Biochemist: A phenylalanine sits among charged residues in a helix near the C-terminus of our target, a phosphoribosyltransferase from Sporomusaceae.

The target sequence is: MFDDRTHAGKLLAEKLATLALKSPYILAVPRGGLAVAAPIAAKLQANMAVLIAKKIGHPLNPEVAIGAIMPDGSLIHDNQYVSGIGVKQDSFDQLTAKAREIFDQRVKAYEALIVKIHEVRGQDIIIVDDGIATGYTIRAAVKWLQKWNPASIIVAVPVAPNDVTRKLREAQVRVVCMDERDVFQAVGSYYKNFEQMTDAEALEYHRFAPNAIVRL

The starting minibinder, 72 residues long, is: HLTLGQQVDRFQADARVAVVELRALRAAGLTPATYARMRELKREYKAKHPPKFDFFLDVLFARFSSASSDSD

Predicted complex (target, then binder):
Amino acid sequence: MFDDRTHAGKLLAEKLATLALKSPYILAVPRGGLAVAAPIAAKLQANMAVLIAKKIGHPLNPEVAIGAIMPDGSLIHDNQYVSGIGVKQDSFDQLTAKAREIFDQRVKAYEALIVKIHEVRGQDIIIVDDGIATGYTIRAAVKWLQKWNPASIIVAVPVAPNDVTRKLREAQVRVVCMDERDVFQAVGSYYKNFEQMTDAEALEYHRFAPNAIVRL
Amino acid sequence: HLTLGQQVDRFQADARVAVVELRALRAAGLTPATYARMRELKREYKAKHPPKFDFFLDVLFARFSSASSDSD
């Protein structure tokens, strides 16, 4: 049980420091991931950017992911899977357009802080969130990042299901997780305080990062 | 009373001042007196800010006392 996102981030920061990463670069998933990432960025003296992606859900069952929009606006999907579950191309294109509208609005909130693909090459990328439920968006983001030759990819979260952490490790991703659960509930159930935050509040956690405070 | 943004503004300004002070202390030599002054300075900055900033101050000050083991 974590007290709050800052407490969870402190615990992750200590664990990540033991890896002695040469070129850490943090990608925080808003909103809660920014609060978790702030102590990590301070401890590692790492730059932080924001990772925004948008899952595209099945029209009849939105919990089923059929694709995702990546931070650069590119689309990741499996055409054979989409076709195999009966989603026609016209329907997929309409769903993608709707997801892109939502994606564009979220991008406006974080604009200059959103990761640029040229910043990825050669870095030890640390994707940070306050927890993982299904993991589709994080796994899609990993595939997207792998195209751009990072030195490594780490997923750092306080809590995640064992099946998701296993899939990530099988994809050559290092996982730093404080609590890997066999029976997973909602992410917030693992926190004493899991308050909703605005984008404005989340952005203030980026300002905790040491590169905004200290150049050593 | 203060917004999170205002709290962060105040902390960032003080952190920049703290770095200047810490650089001067390290340049003067790492002696028992300068370590004592660094510990006192850290307590002074912690008292000025909400507890949520304590971890960030601990990290900042540790960077300048690398010759000490923090065994005190």
């Amino acid at each position: 049980m974590f007290d709050d996102r800052t407490h969870a981030g402190k615990l992750l920061a200590e664990k990540l420091a033991t890896l002695a990463l040469k070129s850490p670069y943090i990608l925080a998933v808003p909103r809660g991931g920014l609060a978790v990432a702030a102590p990590i960025a301070a401890k590692l003296q790492a730059n932080m950017a924001v990772l925004i992606a948008k899952k595209i859900g099945h029209p009849l069952n939105p919990e089923v992911a059929i694709g995702a929009i990546m931070p650069d606006g590119s689309l990741i999907h499996d055409n054979q899977y989409v076709s195999g579950i009966g989603v026609k191309q016209d329907s997929f294109d309409q769903l993608t357009a709707k997801a892109r509208e939502i994606f564009d609005q979220r991008v406006k909130a974080y604009e200059a802080l959103i990761v640029k693909i040229h910043e990825v090459r050669g870095q030890d990328i640390i994707i940070v969130d306050d927890g993982i439920a299904t993991g589709y968006t994080i796994r899609a983001a990993v595939k997207w990042l792998q195209k751009w030759n990072p030195a490594s990819i780490i997923v750092a979260v306080p809590v995640a299901p064992n099946d998701v952490t296993r899939k990530l490790r099988e994809a050559q991703v290092r996982v730093v997780c404080m609590d890997e659960r066999d029976v997973f509930q909602a992410v917030g159930s693992y926190y004493k305080n899991f308050e909703q935050m605005t984008d404005a509040e989340a952005l203030e956690y980026h300002r905790f990062a040491p590169n905004a405070i200290v150049r050593l | 009373h203060l917004t999170l943004g205002q709290q962060v503004d105040r902390f960032q300004a003080d952190a920049r001042v703290a770095v200047v002070e810490l650089r001067a202390l390290r340049a003067a030599g790492l002696t028992p007196a300068t370590y004592a002054r660094m510990r006192e300075l850290k307590r002074e900055y912690k008292a000025k800010h909400p507890p949520k900033f304590d971890f960030f101050l601990d990290v900042l000050f540790a960077r300048f006392s690398s010759a000490s083991s923090d065994s005190d």

Structural biologist: All the structures and outcomes here are computed predictions, untested by experiment. The starting binder has no reliable placement on the target.

Biochemist: The first mutant carries Phe11Ala, Gln12Ser and Val19Met in binder helix 1. Is it predicted to be stronger, weaker or unchanged?

Structural biologist: Weaker, so the start remains the current lead. Neither docks convincingly, so contacts can't explain the difference.

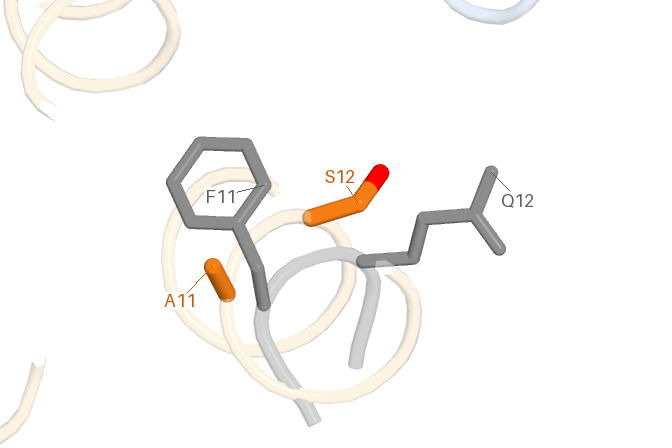
Gln12Ser and Phe11Ala are overlaid with old side chains gray and new ones orange, while target residues, blue elsewhere, are too distant to draw. Throughout, dashed lines are the polar contacts of just the one model drawn; the description keeps to bonds found in a majority of the models.

Biochemist: Take Gln12Phe in helix 1 and Tyr45Leu in helix 2, neither with established contacts. Tell me plainly, do they help or harm predicted binding?

Structural biologist: They help greatly, and this becomes the current lead. The binder now settles with Phe12 against target Arg207 and Phe208, while Leu45 makes no lasting contact. The ring probably matters more, since it can lie against both an aromatic neighbour and arginine's flat side chain, but the replacements came together.

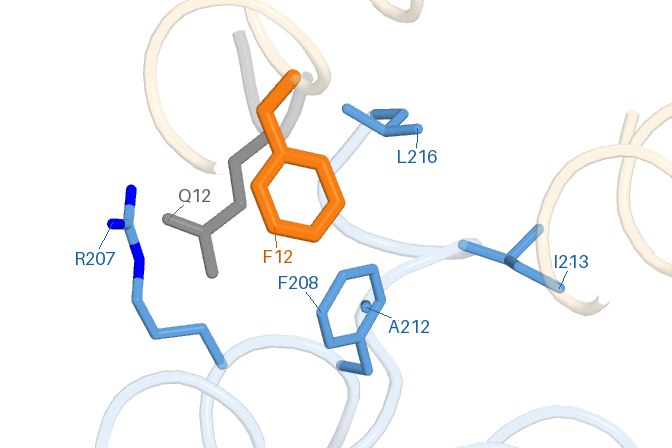
Gln12Phe is shown with target Arg207, Phe208 and Leu216.

Biochemist: Binder Val8 rests on target Arg207 and Phe208. In helix 3, Phe55 meets target Lys10 and Pro39, and Val59 meets target Lys43. Would Val8Ile, Phe55Asp and Val59Asp hurt?

Structural biologist: Yes, they're predicted to hurt badly, leaving no dependable pose. Despite the nearby lysines, carboxylates seem poor substitutes for nonpolar packing.

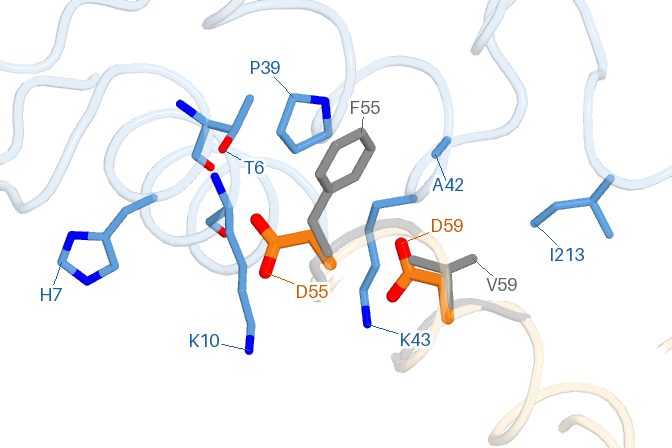
Phe55Asp and Val59Asp are overlaid on the earlier pose beside target Lys10, Pro39 and Lys43.

Biochemist: In helix 1, Leu4 lies against target Glu201, Glu204 and Tyr205, Gly5 grazes target Glu204 and Arg207, and Arg23 hydrogen-bonds to target Leu216's backbone. True or false: Leu4Trp, Gly5His and Arg23Trp weaken predicted binding.

Structural biologist: True. Trp4 keeps those neighbours and hydrogen-bonds to target Glu201's backbone, and His5 bonds to target Glu204, but Trp23 loses contact. The new hydrogen bonds may not repay the loss of arginine's.

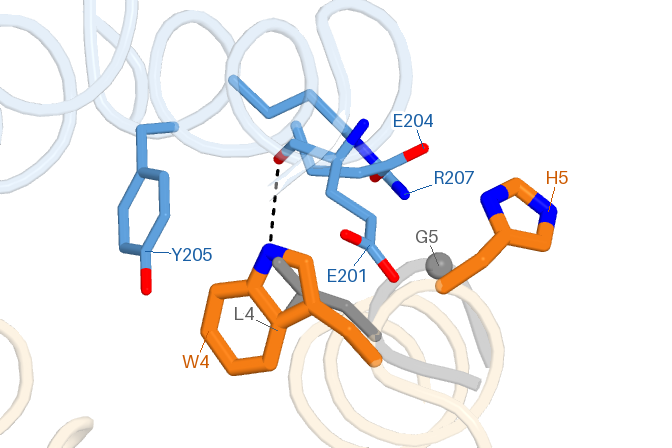
Leu4Trp and Gly5His appear with target Glu201, Glu204 and Tyr205.

Biochemist: Return to Val8, on the target's Phe208 helix, and Phe55 and Val59, by its lysines. How does the prediction sort Val8Ile, Phe55Pro and Val59Gln: stronger, weaker or unchanged?

Structural biologist: Much weaker, with no settled placement. Proline removes the aromatic ring and may distort helix 3, while glutamine makes a nonpolar contact polar.

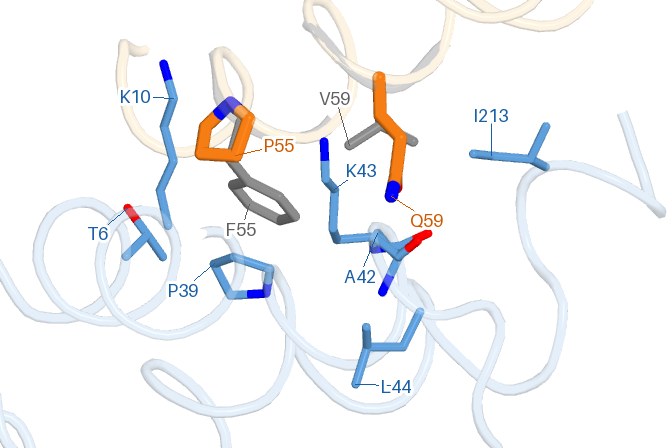
Phe55Pro and Val59Gln are laid onto the earlier pose near target Lys10, Pro39 and Lys43.

Biochemist: Binder Phe56 touches target Ala42, Phe208 and Ile213, while Asp70, in helix 4, has no steady partner. Do Phe56Ala and Asp70Ser help or harm?

Structural biologist: Neither, really, in the prediction, so the current lead stays. Ala56 still reaches target Phe208 and Ile213. Binder Phe12 gains target Ile213, and binder Arg63 bonds to target Val214's backbone, though Val59 leaves target Lys43. Those gains may offset the missing ring.

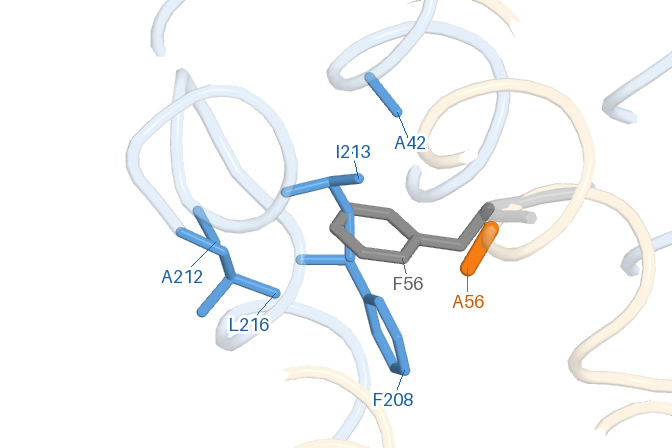
Phe56Ala is shown among target Ala42, Phe208 and Ile213.

Biochemist: Binder Val8 and Phe12 share target Arg207 and Phe208, and Phe56 also touches the latter. Would Val8Ile, Phe12Leu and Phe56Ala hurt?

Structural biologist: Yes, predicted binding falls sharply. Ile8 adds target Glu204 and Gly5's backbone bonds to target Arg207, but Leu12 only brushes target Arg207, Ile213 and Leu216. Since Phe56Ala seemed tolerated, I suspect the loss of Phe12's ring against target Phe208.

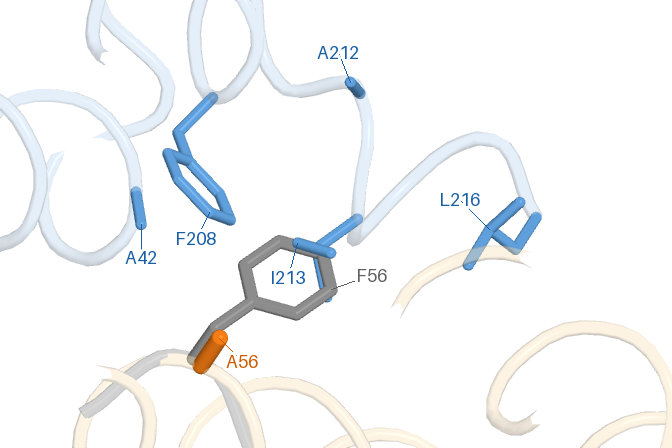
Phe56Ala appears beside target Phe208, Ala212 and Ile213.

Biochemist: True or false: Phe12Glu and Phe55Pro, replacing the rings on target Phe208 and Pro39 respectively, make a weaker binder.

Structural biologist: True, far weaker as modelled, and it has no clear pose. Charge at a packing position and proline in a helix could each contribute.

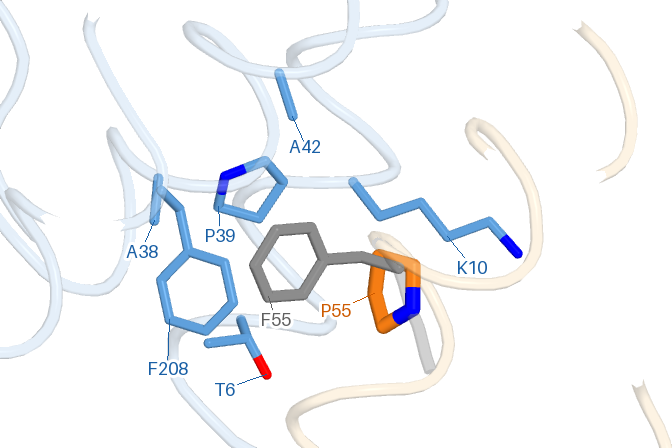
Phe55Pro is superimposed on the earlier pose near target Lys10, Pro39 and Phe208.

Biochemist: Those same two contacts change with Phe12Tyr and Phe55Asp. Which bin: stronger, weaker or unchanged?

Structural biologist: Much weaker, by prediction, and the binder sits differently. Tyr12 lies against target His58 and Leu60, hydrogen-bonding to that histidine and target Ile85's backbone, while Asp55 skims target Val64 and Tyr81. The added polarity probably suits the original site poorly.

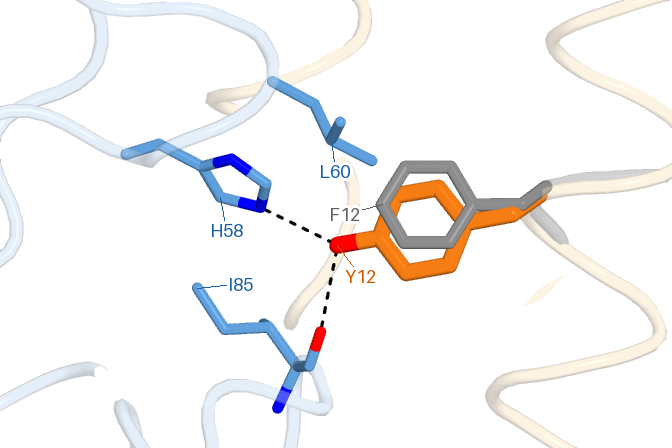
Phe12Tyr is shown with target His58, Leu60 and Ile85, the old binder laid onto the new pose.

Biochemist: Binder Leu4 sits by target Tyr205 and its neighbouring glutamates, and Phe55 by target Lys10 and Pro39. Do Leu4Tyr and Phe55Val help or harm?

Structural biologist: They harm predicted binding severely, and docking becomes uncertain. Valine may be too short to replace the ring, although tyrosine could also crowd position 4.

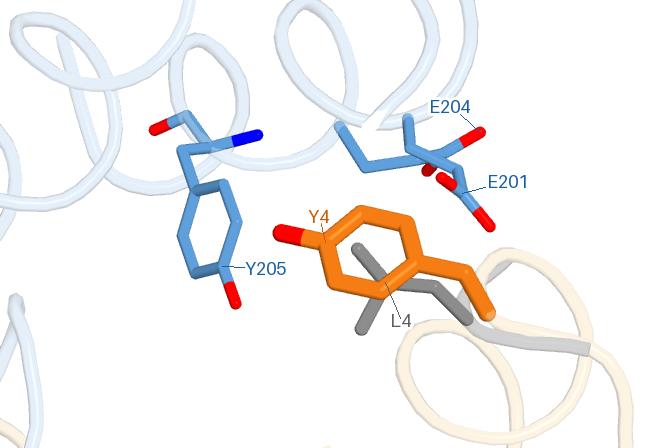
Leu4Tyr is overlaid on the earlier pose by target Glu201, Glu204 and Tyr205.

Biochemist: In helix 3, Leu60 only grazes target Ile213 and Leu216. Would Leu60Trp hurt, together with Phe55Ile at the contact with target Pro39?

Structural biologist: Yes, a large loss is predicted, with no convincing placement. Being nonpolar may not suffice: isoleucine lacks the flat ring, and tryptophan may not fit.

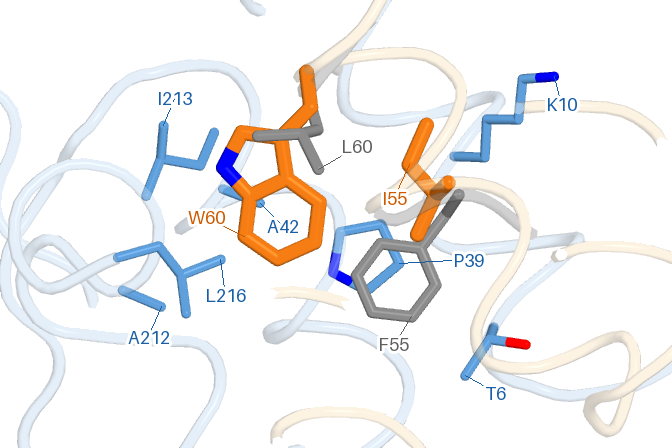
Phe55Ile and Leu60Trp are laid onto the earlier pose near target Pro39, Ile213 and Leu216.

Biochemist: Binder Val8, Phe53 and Phe56 all touch target Phe208. True or false: Val8Ile, Phe53Leu and Phe56Ala weaken binding.

Structural biologist: False, it's predicted to strengthen, and all three enter the current lead. Each still touches target Phe208, Ile8 adds target Glu204, and Gly5's backbone bonds to target Arg207. Binder Phe12, Phe55 and Val59 lose target Arg207, Lys10 and Lys43, respectively. Less bulk on helix 3 may let the helices seat better, though no single replacement can claim the gain.

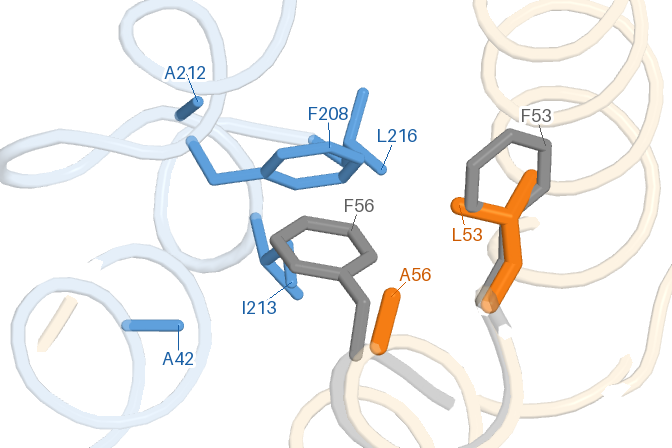
Phe56Ala and Phe53Leu appear with target Ala42, Phe208 and Ile213.

Biochemist: Now Ile8 touches target Glu204, Arg207 and Phe208, and Phe12 touches target Phe208, Ala212 and Leu216. Is a mutant with Ile8Val and Phe12Gln stronger, weaker or unchanged?

Structural biologist: Far weaker in the prediction. Val8 loses target Glu204. Gln12 hydrogen-bonds to target Arg207 and keeps Leu216 but leaves Phe208, as does binder Phe11. Binder Arg23 and Val59 lose contacts too. A polar bond apparently can't replace that nonpolar cluster.

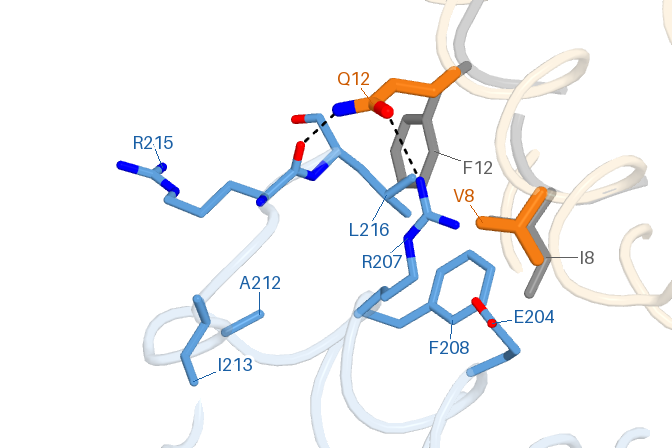
Phe12Gln and Ile8Val are shown with target Glu204, Arg207 and Phe208.

Biochemist: Ala15, in helix 1, brushes target Leu216, and Leu60 now rests on target Ile213. Plainly, do Ala15Tyr and Leu60Ala help or harm?

Structural biologist: They do great harm to modelled binding. Neither new residue holds a contact, Phe12 loses target Ala212, and Val59 loses target Ile213. Added bulk on one helix and a gap on the other may unseat the target's tail.

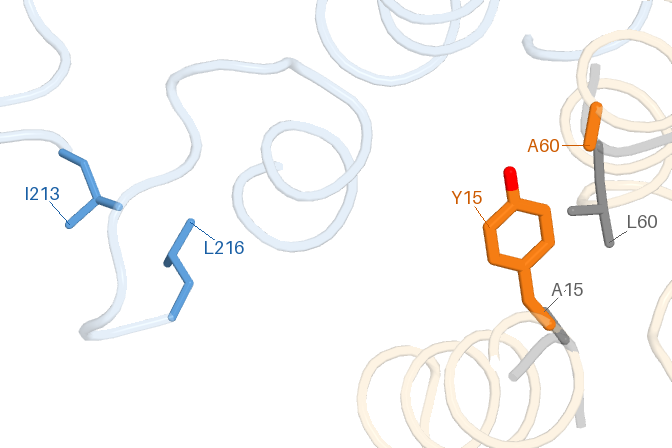
Leu60Ala and Ala15Tyr appear with target Ile213 and Leu216.

Biochemist: Tyr35 and Arg39, in binder helix 2, have no steady target partners. Would Tyr35Arg and Arg39Glu hurt?

Structural biologist: No, they're actually predicted to help, and both join the current lead. Neither engages the target, so contacts don't explain it. An effect on the binder's own fold or charge is possible.

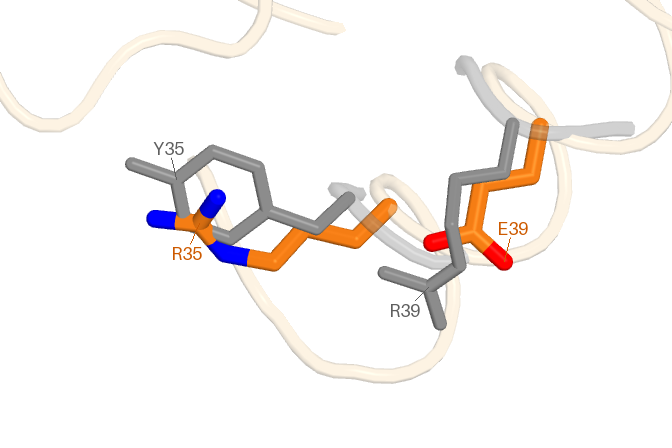
Tyr35Arg and Arg39Glu are shown with no target residue near enough to draw.

Biochemist: Arg16, in helix 1, lightly touches target Leu216, and Leu60 still meets target Ile213. True or false: Arg16His and Leu60Phe weaken binding.

Structural biologist: True, the computed drop is large. Neither new side chain keeps a stable contact. Position 60 may need leucine's particular shape, though each replacement there has come with another change.

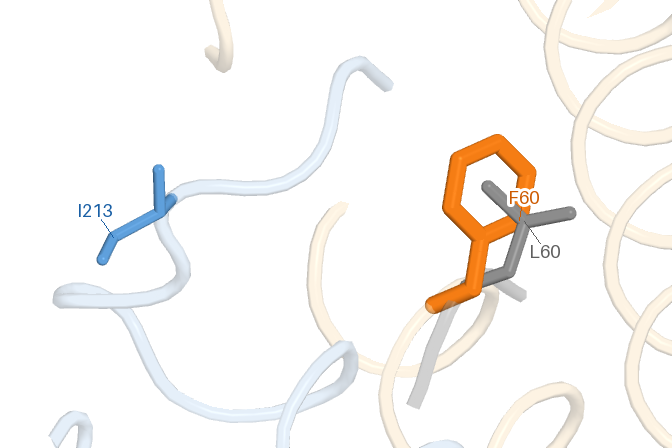
Leu60Phe is shown beside target Ile213.

Biochemist: Val19, in helix 1, contacts target Leu216. Binder Phe55 now nestles among target Thr6, Ala38, Pro39, Ala42 and Phe208, the last shared with binder Ala56. Where do Val19Ile, Phe55Asp and Ala56Phe fall: stronger, weaker or unchanged?

Structural biologist: Much weaker, as predicted binding goes, with no trustworthy pose. Aspartate would put charge in a largely nonpolar pocket, and restoring the ring next door apparently can't compensate.

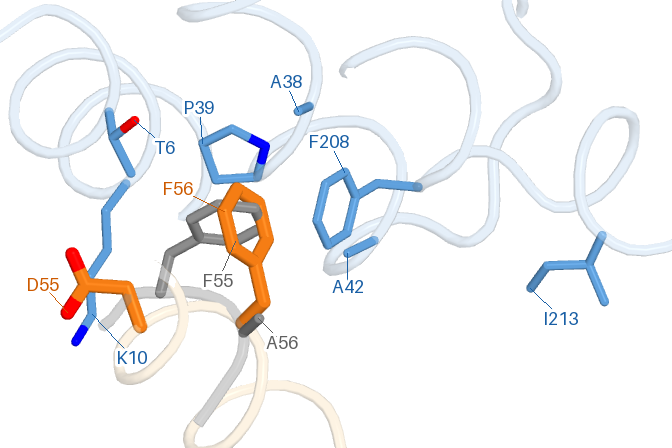
Phe55Asp and Ala56Phe appear with target Pro39, Ala42 and Phe208.

Biochemist: Binder Ala15 just reaches target Leu216, and Leu53 leans on target Phe208. Do Ala15Val and Leu53Ala help or harm?

Structural biologist: They harm predicted binding greatly, and the placement is no longer reliable. Alanine probably leaves target Phe208 less covered, while branched valine may crowd the tail or strain helix 1.

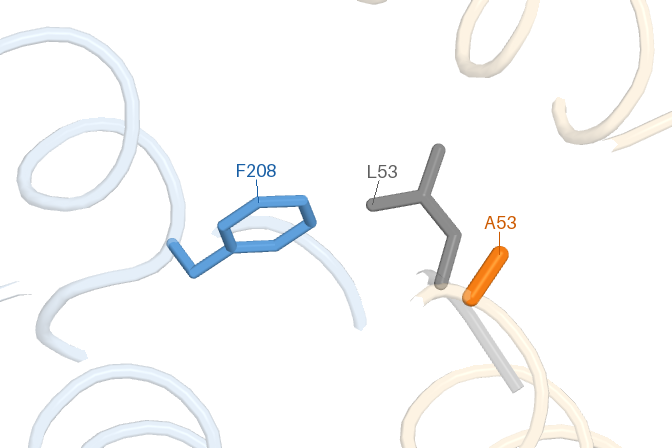
Leu53Ala is overlaid on the earlier pose beside target Phe208.

Biochemist: Which design comes out best overall?

Structural biologist: The one carrying Val8Ile, Gln12Phe, Tyr35Arg, Arg39Glu, Tyr45Leu, Phe53Leu and Phe56Ala. It's predicted to bind far better than the start, with a confidently modelled interface.

Its sequence is: HLTLGQQIDRFFADARVAVVELRALRAAGLTPATRARMEELKRELKAKHPPKLDFALDVLFARFSSASSDSD

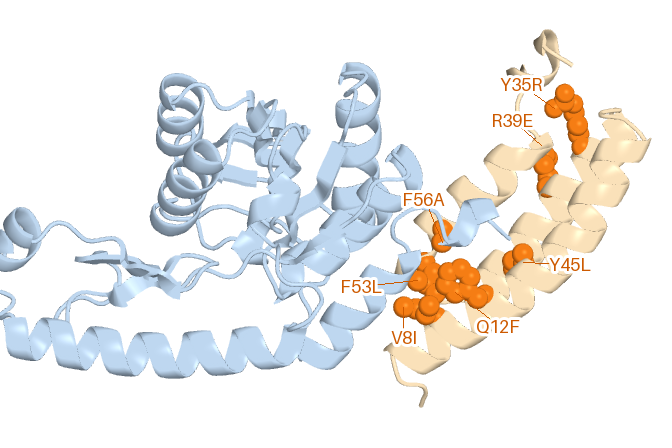
The final complex shows the target in pale blue and the binder in pale orange, with side chains changed from the start as orange spheres.

Biochemist: So what does this target want from a binder?

Structural biologist: The predictions favor a nonpolar enclosure around target Phe208, built from binder helices 1 and 3. That means phenylalanine at 12 and 55, with aliphatic Ile8, Leu53 and small Ala56 around them. Binder Leu4 covers target Tyr205, Val59 and Leu60 meet target Ile213, and Val19 meets target Leu216.

Polar contacts surround that core. Binder Asp9, Lys52 and Asp58 form modelled salt bridges with target Arg207, Glu195 and Lys10, respectively, though no mutant tests them. Binder Gly5 offers its backbone to target Arg207, and binder Arg23 and Arg63 hydrogen-bond to the backbone of the target's tail.

Bearing in mind that the replacements all came in groups, the predictions favor keeping both phenylalanines and avoiding polar residues, proline or smaller aliphatic side chains in their place. They also argue against resizing Leu60, enlarging Ala15 or trimming position 53 to alanine.